Target, Lipocalin 26 from Rhipicephalinae: MLQVTSIIIACVCTFWVTPGDVFGDLQTRSENNGLDFFKVIQIHPNGVAILDTDEDGDLECLKAVRTKFEEGQAADYVWILKGLHGRPKRNITVHFKKADQPDRAIVAIDDDEDWKQESRLIYADYKNCAVVEIPYNDNTQCMLWTSEEAKDNVPSQCTEEFRKNCDKEVVAYDKATCNQV

Starting minibinder: MTREEREAEELLAQVRALAAQGGSPAERKALKREAYRLVQEVEQTMDDDEVINYIHREYTEAFQ

Backbone model:
């Protein structure tokens, strides 16, 4: 009985996965296959978090400063956490290393050498913004980041791609609030 | 001189002292690692991007 099911499962798996079964239109788009995490890093020596999925709000008014860059291989960003809503002011260092796939990077925070997590680039325009998944505090955050220059005039496509790919929308950057820091 | 600028100079004095100790390749690597931990600890309360970048440039130069 179950062995007959195995034959059907094998055919379905092989047939449905190989010939573009995962919605060929989505896989044929260059954005899905052409994303380059380290190109985003190279373009952005700093960043401002605009939207995220962190309902606890500890990433509010977050900016990042790139403090180490080895082209295509490694980068460090200092995340400047303002300590709003009763949280302590605390900066962390996010380390990125080249992963096997160009749309990803291996991530570690501060000096946690046992951390073997990945960040995934979901969308980038390679100018103003990127949407990334970043592991943080046992959760994966989906985040929209912009350059400093774009933080008050975020291109609509950036927010549209965030909403399409992230399941929550928490405002991280509010001009009135964040200019007080 | 701001608070962050004063703290950066105090930190960098310690970083340069560690770098000046020198030693075997393994000892230099350990000193560099300790200096980096100090950088991270002091940076935890900083907001000034220019001060943060200054610290990292000087740290890198000290261990060249």
């Amino acid at each position: 009985m179950l062995q007959v099911t195995s034959i059907i499962i094998a055919c379905v798996c092989t047939f449905w996965v190989t010939p573009g079964d995962v919605f060929g239109d989505l896989q044929t788009r260059s954005e899905n296959n052409g994303l380059d995490f380290f190109k985003v890093i190279q373009i952005h020596p700093n960043g401002v978090a605009i939207l995220d999925t962190d309902e606890d709000g500890d990433l509010e008014c977050l900016k990042a400063v790139r403090t180490k860059f080895e082209e295509g291989q490694a980068a460090d960003y200092v995340w400047i956490l303002k300590g709003l809503h009763g949280r302590p002011k605390r900066n962390i260092t996010v380390h990125f290393k080249k992963a096997d796939q160009p749309d990803r990077a291996i991530v570690a925070i501060d000096d946690d050498e046992d951390w073997k997590q990945e960040s995934r680039l979901i969308y980038a325009d390679y100018k103003n913004c990127a949407v990334v998944e970043i592991p943080y505090n046992d959760n994966t955050q989906c985040m929209l980041w912009t350059s400093e220059e774009a933080k008050d005039n975020v291109p609509s496509q950036c927010t549209e791609e965030f909403r399409k790919n992230c399941d929550k929308e928490v405002v991280a950057y509010d001009k009135a609030t964040c200019n007080q820091v | 001189m701001t608070r962050e600028e004063r703290e950066a100079e105090e930190l960098l004095a310690q970083v340069r002292a560690l770098a000046a100790q020198g030693g075997s390749p393994a000892e230099r690597k350990a000193l560099k690692r300790e200096a980096y931990r100090l950088v991270q600890e002091v940076e935890q309360t900083m907001d000034d991007d220019e001060v943060i970048n200054y610290i990292h440039r000087e740290y890198t130069e000290a261990f060249q």

All structures and outcomes here were computed, and none was checked by experiment.

## Candidate 1: Q44A

Binder Q44, in helix 2, shared a backbone-to-backbone hydrogen bond with target N91. With alanine there, the candidate ranked worse than the start. It could not be placed reliably on the target. Alanine retains the same backbone groups, so the glutamine side chain may have mattered too.

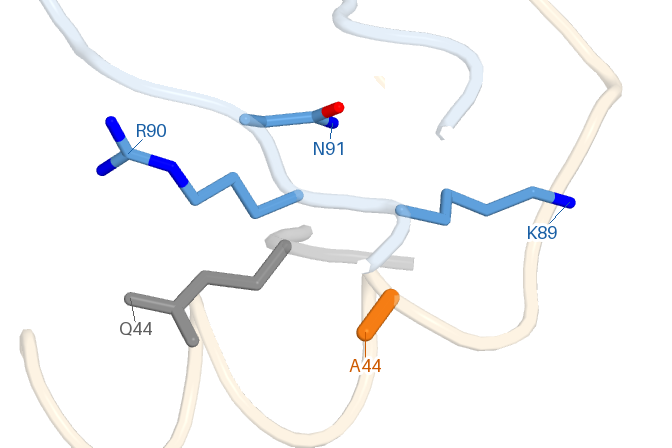
Q44A near target K89, R90 and N91, with the old side chain gray, the new one orange and target residues blue. Throughout, dashed lines are the polar contacts of just the one model drawn; some don't hold up in repeat predictions, and the text doesn't count them.

## Candidate 2: H56L

In helix 3, binder H56 rested against T67 on a target strand. Leucine was predicted to impair binding. No dependable pose emerged, perhaps because an aliphatic side chain could not replace the polar ring beside threonine.

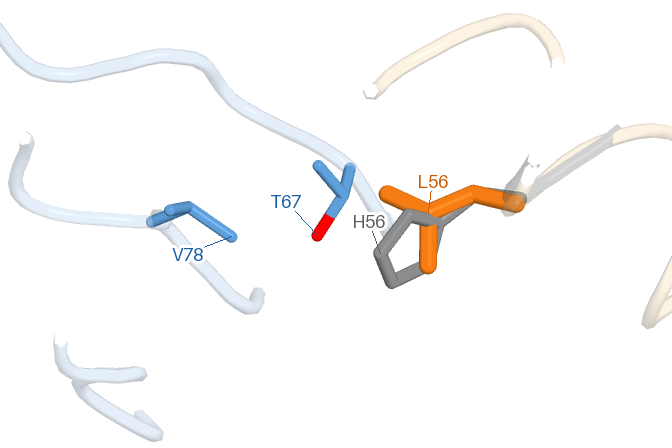
H56L overlaid on the baseline pose, with target T67 and V78.

## Candidate 3: M46F

Binder loop residue M46 hydrogen-bonded through its backbone to target K89 and N91. The phenylalanine version ranked better and became the baseline. F46 made the same bonds, so the contacts did not explain the gain.

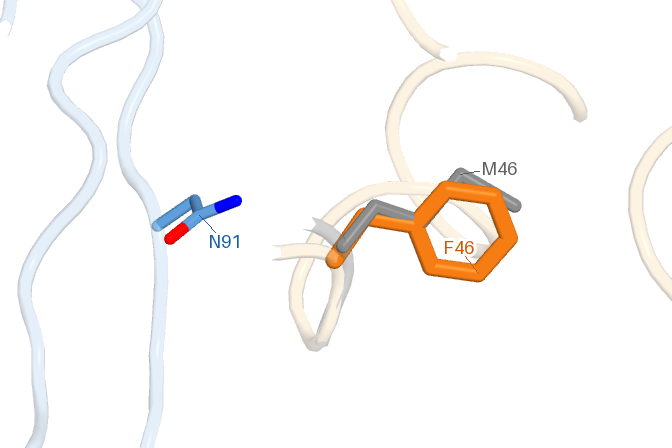
M46F beside target N91.

## Candidate 4: K29R, D49S, N53A

Binder K29, in helix 2, had no lasting target contact. In helix 3, D49 formed a salt bridge with target K63 and leaned on V65, while N53 grazed target V65 and R66. Together, the changes were predicted to improve binding greatly, and all were carried forward.

R29 brushed target E113, S49 lightly touched K63 and I80, and A53 settled against V65. The pose shifted: binder R33 met target D111, binder Y36 traded its hydrogen bond to D76 for bonds to T93, and binder E43 and Q44 lost their backbone bonds to N91. Smaller side chains may have fitted better by the hydrophobic V65, though no change was isolated here.

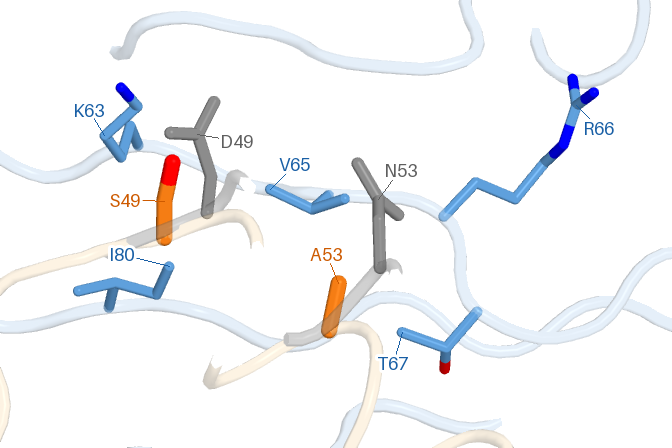
D49S and N53A with target K63, V65, R66, T67 and I80.

## Candidate 5: I52Y

Binder I52, in helix 3, lay against target I80 and N91. The tyrosine candidate was expected to be a much weaker binder. Its placement was uncertain; the large, hydroxyl-bearing ring probably did not fit where isoleucine had.

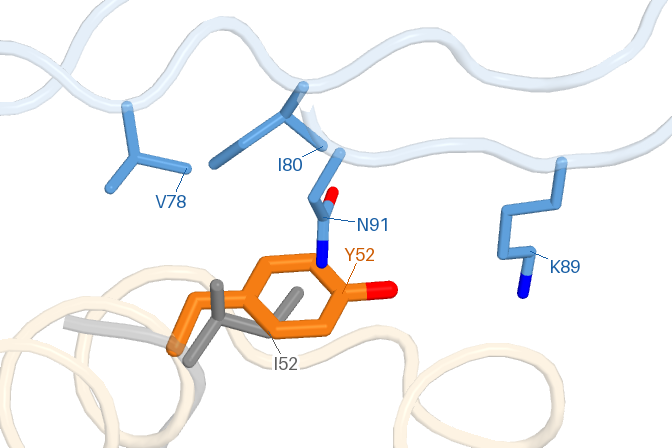
I52Y among target V78, I80, K89 and N91.

## Candidate 6: R29K, R33W, I52L

On the binder, R29 skimmed target E113, R33 in helix 2 rested on target D111, and I52 contacted target I80 and N91. This combination ranked far worse.

K29 made no stable contact, W33 lay against target D111 and E113, and L52 kept only I80. Binder Y36 left target T93 for H95, while binder E43 and Q44 regained their backbone bonds to N91. Removing a positive charge beside acidic residues may have been costly, but the changes could not be separated.

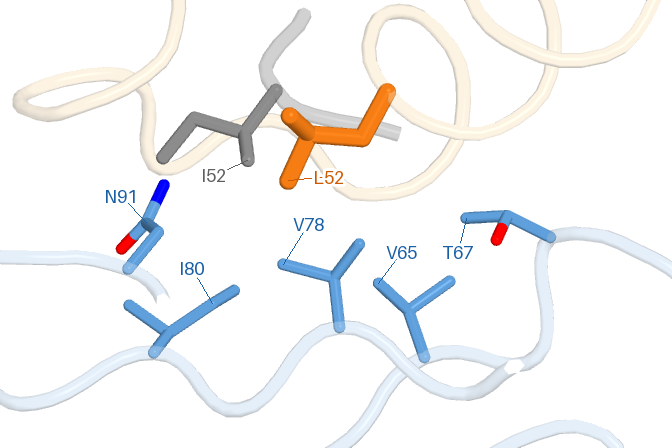
I52L with target V65, T67, V78, I80 and N91.

## Candidate 7: Y36W

Binder Y36, in helix 2, hydrogen-bonded to target T93 and D110 and sat against both of them and D111. Tryptophan was expected to hurt considerably. W36 kept only the packing on T93, and binder R33 and R37 lost their contacts with D111. The tyrosine hydroxyl had probably helped anchor this pose.

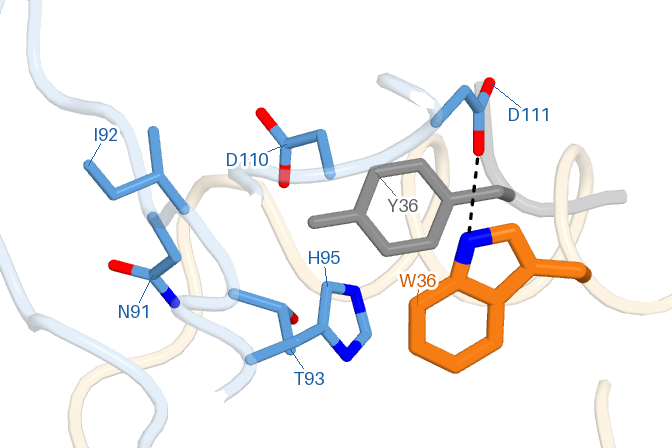
Y36W near target T93, H95, D110 and D111.

## Candidate 8: F46Y

The backbone of binder F46 bonded to target K89. Adding a hydroxyl to its ring was predicted to impair binding severely. Y46 kept that bond and binder E43 gained packing against target N91, leaving the drop unexplained.

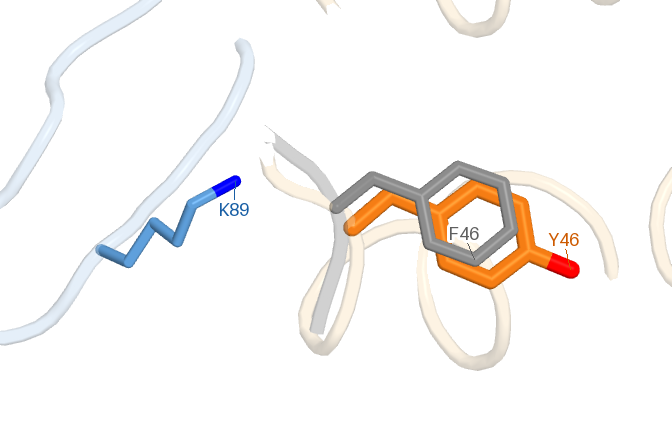
F46Y beside target K89.

## Candidate 9: E43K

Binder E43, in helix 2, hydrogen-bonded to target N91. The charge reversal ranked far worse. K43 touched target V78 and bonded to T93 and, through its backbone, N91. In a shifted pose, binder Q44, F46 and D47 gained polar contacts, but Y36 lost its bonds to target T93 and R33 left D111. Lysine may have displaced Y36 from T93.

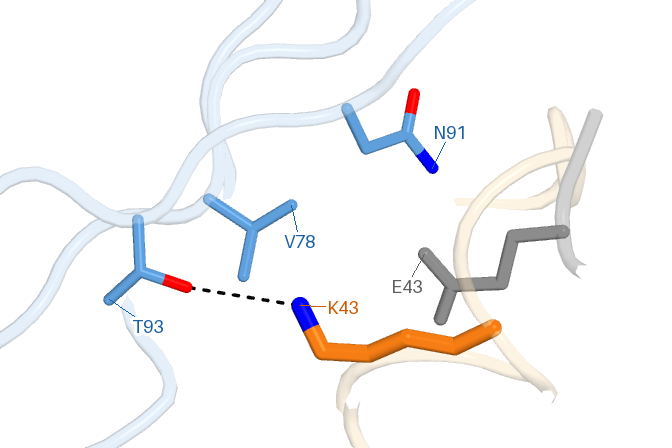
E43K with target V78, N91 and T93.

## Candidate 10: F46H

Histidine replaced binder F46, whose backbone held target K89. A far weaker binder was expected. H46 only grazed K89, and helix 2 lost contacts with target N91, T93 and D111. Taken with F46Y, this suggested that the loop position tolerated polar rings poorly.

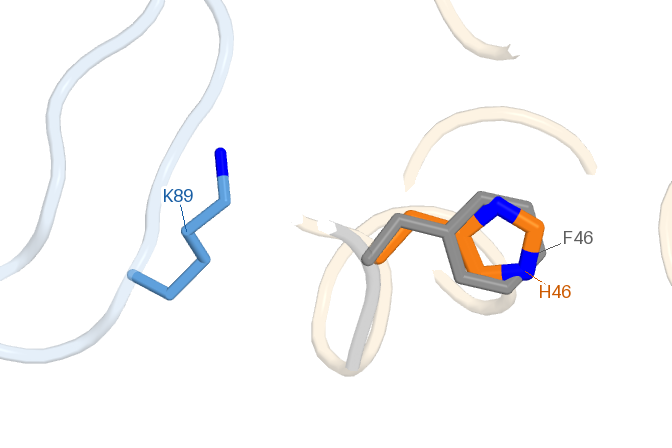
F46H beside target K89.

## Candidate 11: Q40H

Binder Q40, in helix 2, hydrogen-bonded to target D110 and the backbone of N91. Histidine was expected to help, and this candidate became the baseline.

H40 made only slight contact with target T93 and D110. As the pose moved, binder E43 and Q44 recovered their backbone bonds to target N91 and binder T45 met K89, while binder Y36 lost its bonds to T93 and R33 left D111. The gain probably came from this reseating more than from histidine's own contacts.

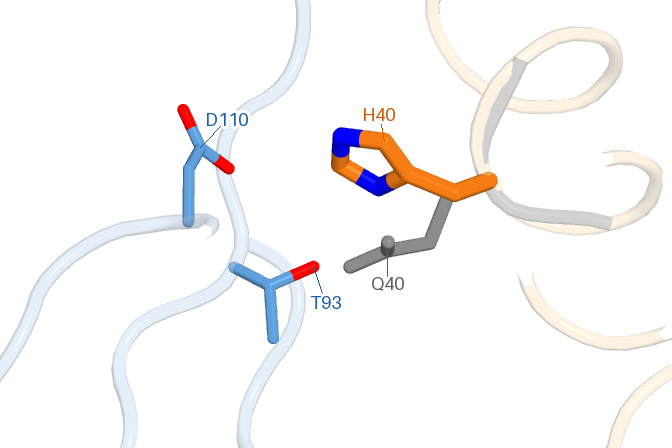
Q40H with target T93 and D110, the previous binder overlaid on the new pose.

## Candidate 12: S49D

Binder S49 sat against target V65. Restoring the original aspartate ranked worse, even though D49 formed salt bridges with target K63 and K82 and touched I80. The pose shifted, and binder E43 and Q44 exchanged their backbone bonds to target N91 for other contacts, while T45 left K89. The salt bridges may have drawn the binder out of a better fit.

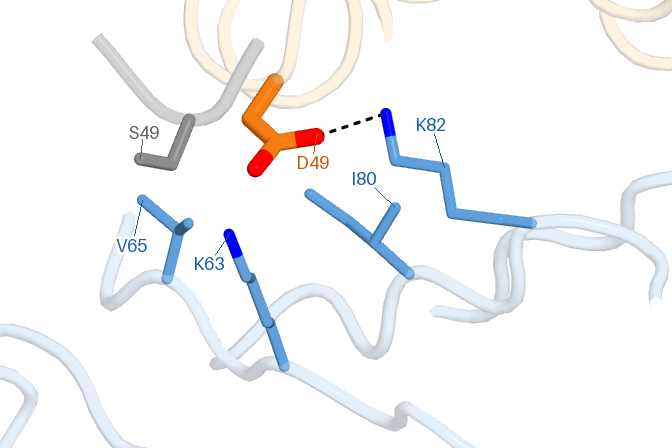
S49D with target K63, V65, I80 and K82.

## Candidate 13: E43M

Binder E43 now bonded to target N91 through its backbone. Methionine was predicted to impair binding sharply. M43 kept that bond, but binder Q44 lost its backbone pairing with N91, and T45 and F46 lost contacts with target K89, despite gains elsewhere. As E43K also suggested, a negative charge may have suited this basic target loop.

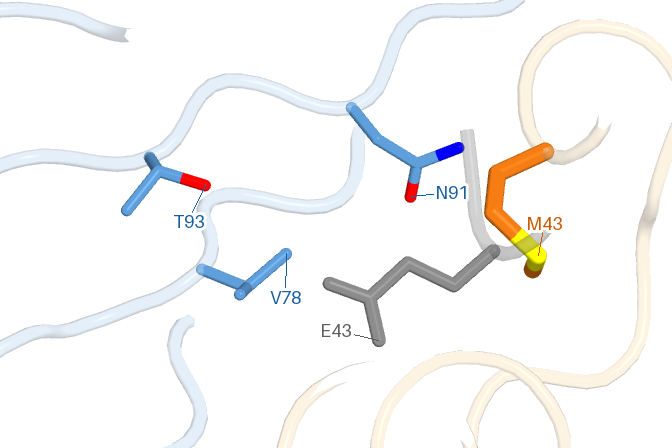
E43M near target V78, N91 and T93.

## Candidate 14: F46M

Binder F46, with backbone bonds to target K89 and N91, reverted to methionine. The candidate ranked about the same, and the baseline kept F46. M46 preserved both bonds. Phenylalanine's earlier advantage apparently depended on the surrounding sequence.

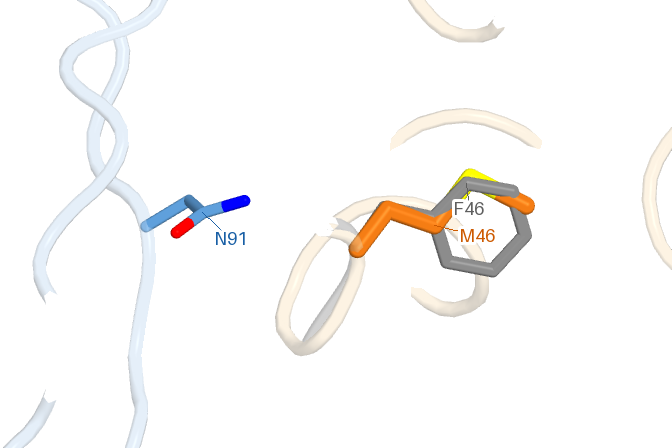
F46M beside target N91.

## Candidate 15: H56F

Binder H56 still rested on target T67. Phenylalanine there was expected to hurt badly. The complex had no reliable arrangement, suggesting that an aromatic ring alone was not enough.

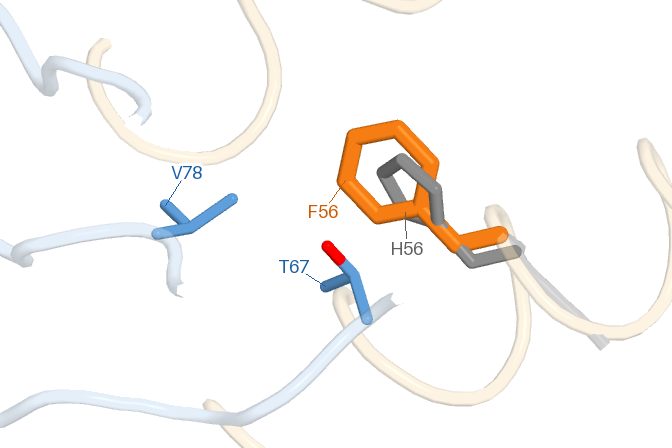
H56F overlaid on the baseline pose, with target T67 and V78.

## Candidate 16: H56R

Arginine took the place of binder H56 at its contact with target T67. This candidate ranked far worse and could not be positioned with confidence. With leucine, phenylalanine and arginine all disfavored, histidine's combination of compact shape and polarity seemed to matter.

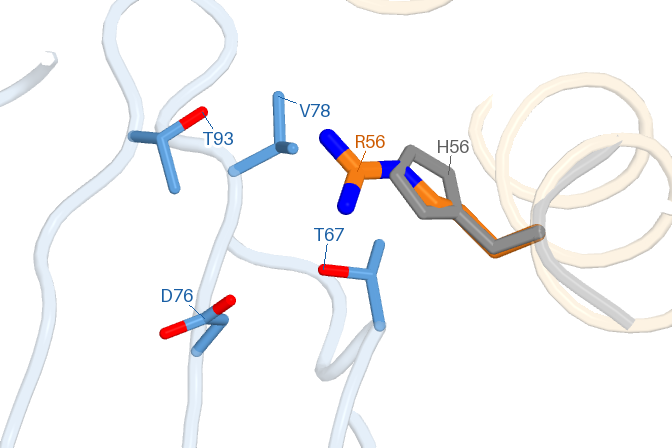
H56R overlaid on the baseline pose, with target T67, D76, V78 and T93.

## Candidate 17: H40Q, T45S, F46M

Binder H40 brushed target T93 and D110. In the binder loop, T45 leaned on target K89, and F46 made backbone bonds to K89 and N91. The candidate was expected to be a weaker binder.

Q40 grazed target N91 and D110, S45 had no persistent contact, and M46 scarcely reached K89. The pose shifted, bonding binder Y36 to target T93 and D110 but breaking the backbone bonds to N91 and binder D47's salt bridge with K82. F46M alone had been neutral, so H40Q, T45S or the combination was the likelier cause.

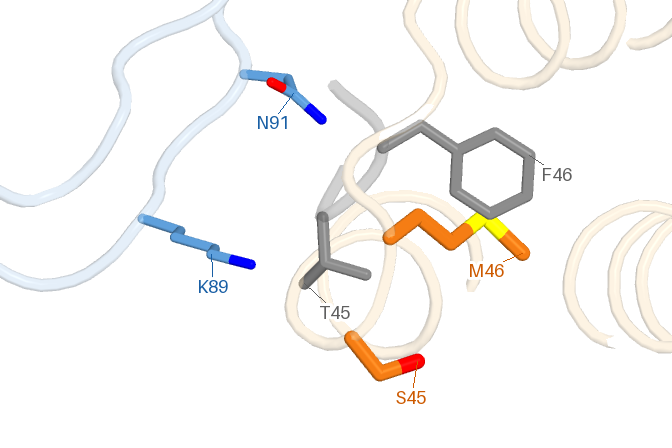
F46M and T45S with target K89 and N91.

## Candidate 18: E43M, F46M, S49D

Binder E43 and F46 made backbone bonds to target N91, F46 also held K89, and binder S49 touched target V65. The combined changes ranked far worse, and no trustworthy pose was found. E43M and S49D had each been unfavorable alone, so both probably contributed.

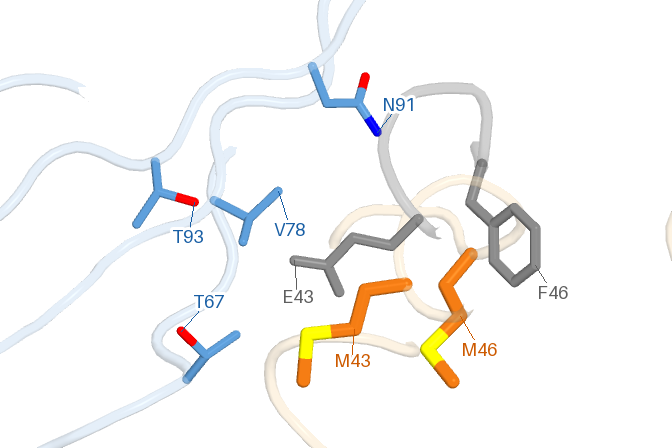
E43M and F46M overlaid on the baseline pose, with target T67, V78, N91 and T93.

## The resulting design

Candidate 11 was the best overall, carrying K29R, Q40H, M46F, D49S and N53A. It ranked far better than the start, and its interface was predicted with confidence.

Sequence: MTREEREAEELLAQVRALAAQGGSPAERRALKREAYRLVHEVEQTFDDSEVIAYIHREYTEAFQ

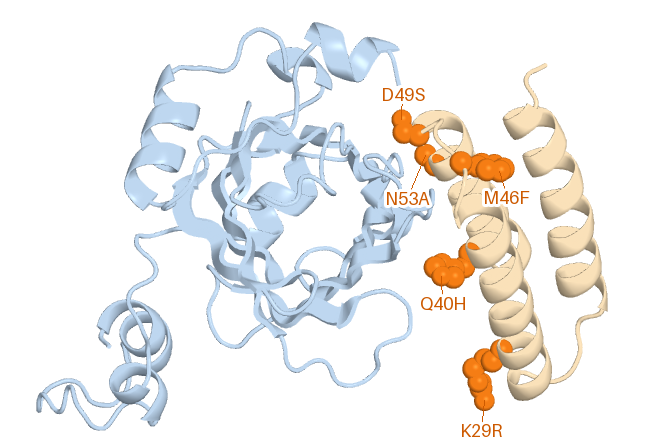
The final complex, target pale blue and binder pale orange, with side chains that differ from the start as orange spheres.

The predictions favored a binder whose residues 43 to 47 lay along target loop K89 to N91. Binder E43, Q44 and F46 supplied backbone hydrogen bonds, Q44 also bonded to target R90, T45 rested on K89, and D47 formed salt bridges with K82 and K89. Side chains mattered even where the backbone made the contact: glutamate was preferred at 43, glutamine at 44, and nonpolar phenylalanine or methionine at 46. Nearby, histidine outranked glutamine at 40.

In binder helix 3, the predictions favored isoleucine at 52 against target V65, V78 and I80, histidine at 56 against T67, and small, neutral serine at 49 against V65. They disfavored polar rings at 46, tyrosine at 52, aspartate at 49 despite its salt bridges, tryptophan at 36 in the earlier pose, and every replacement tried at 43, 44 and 56.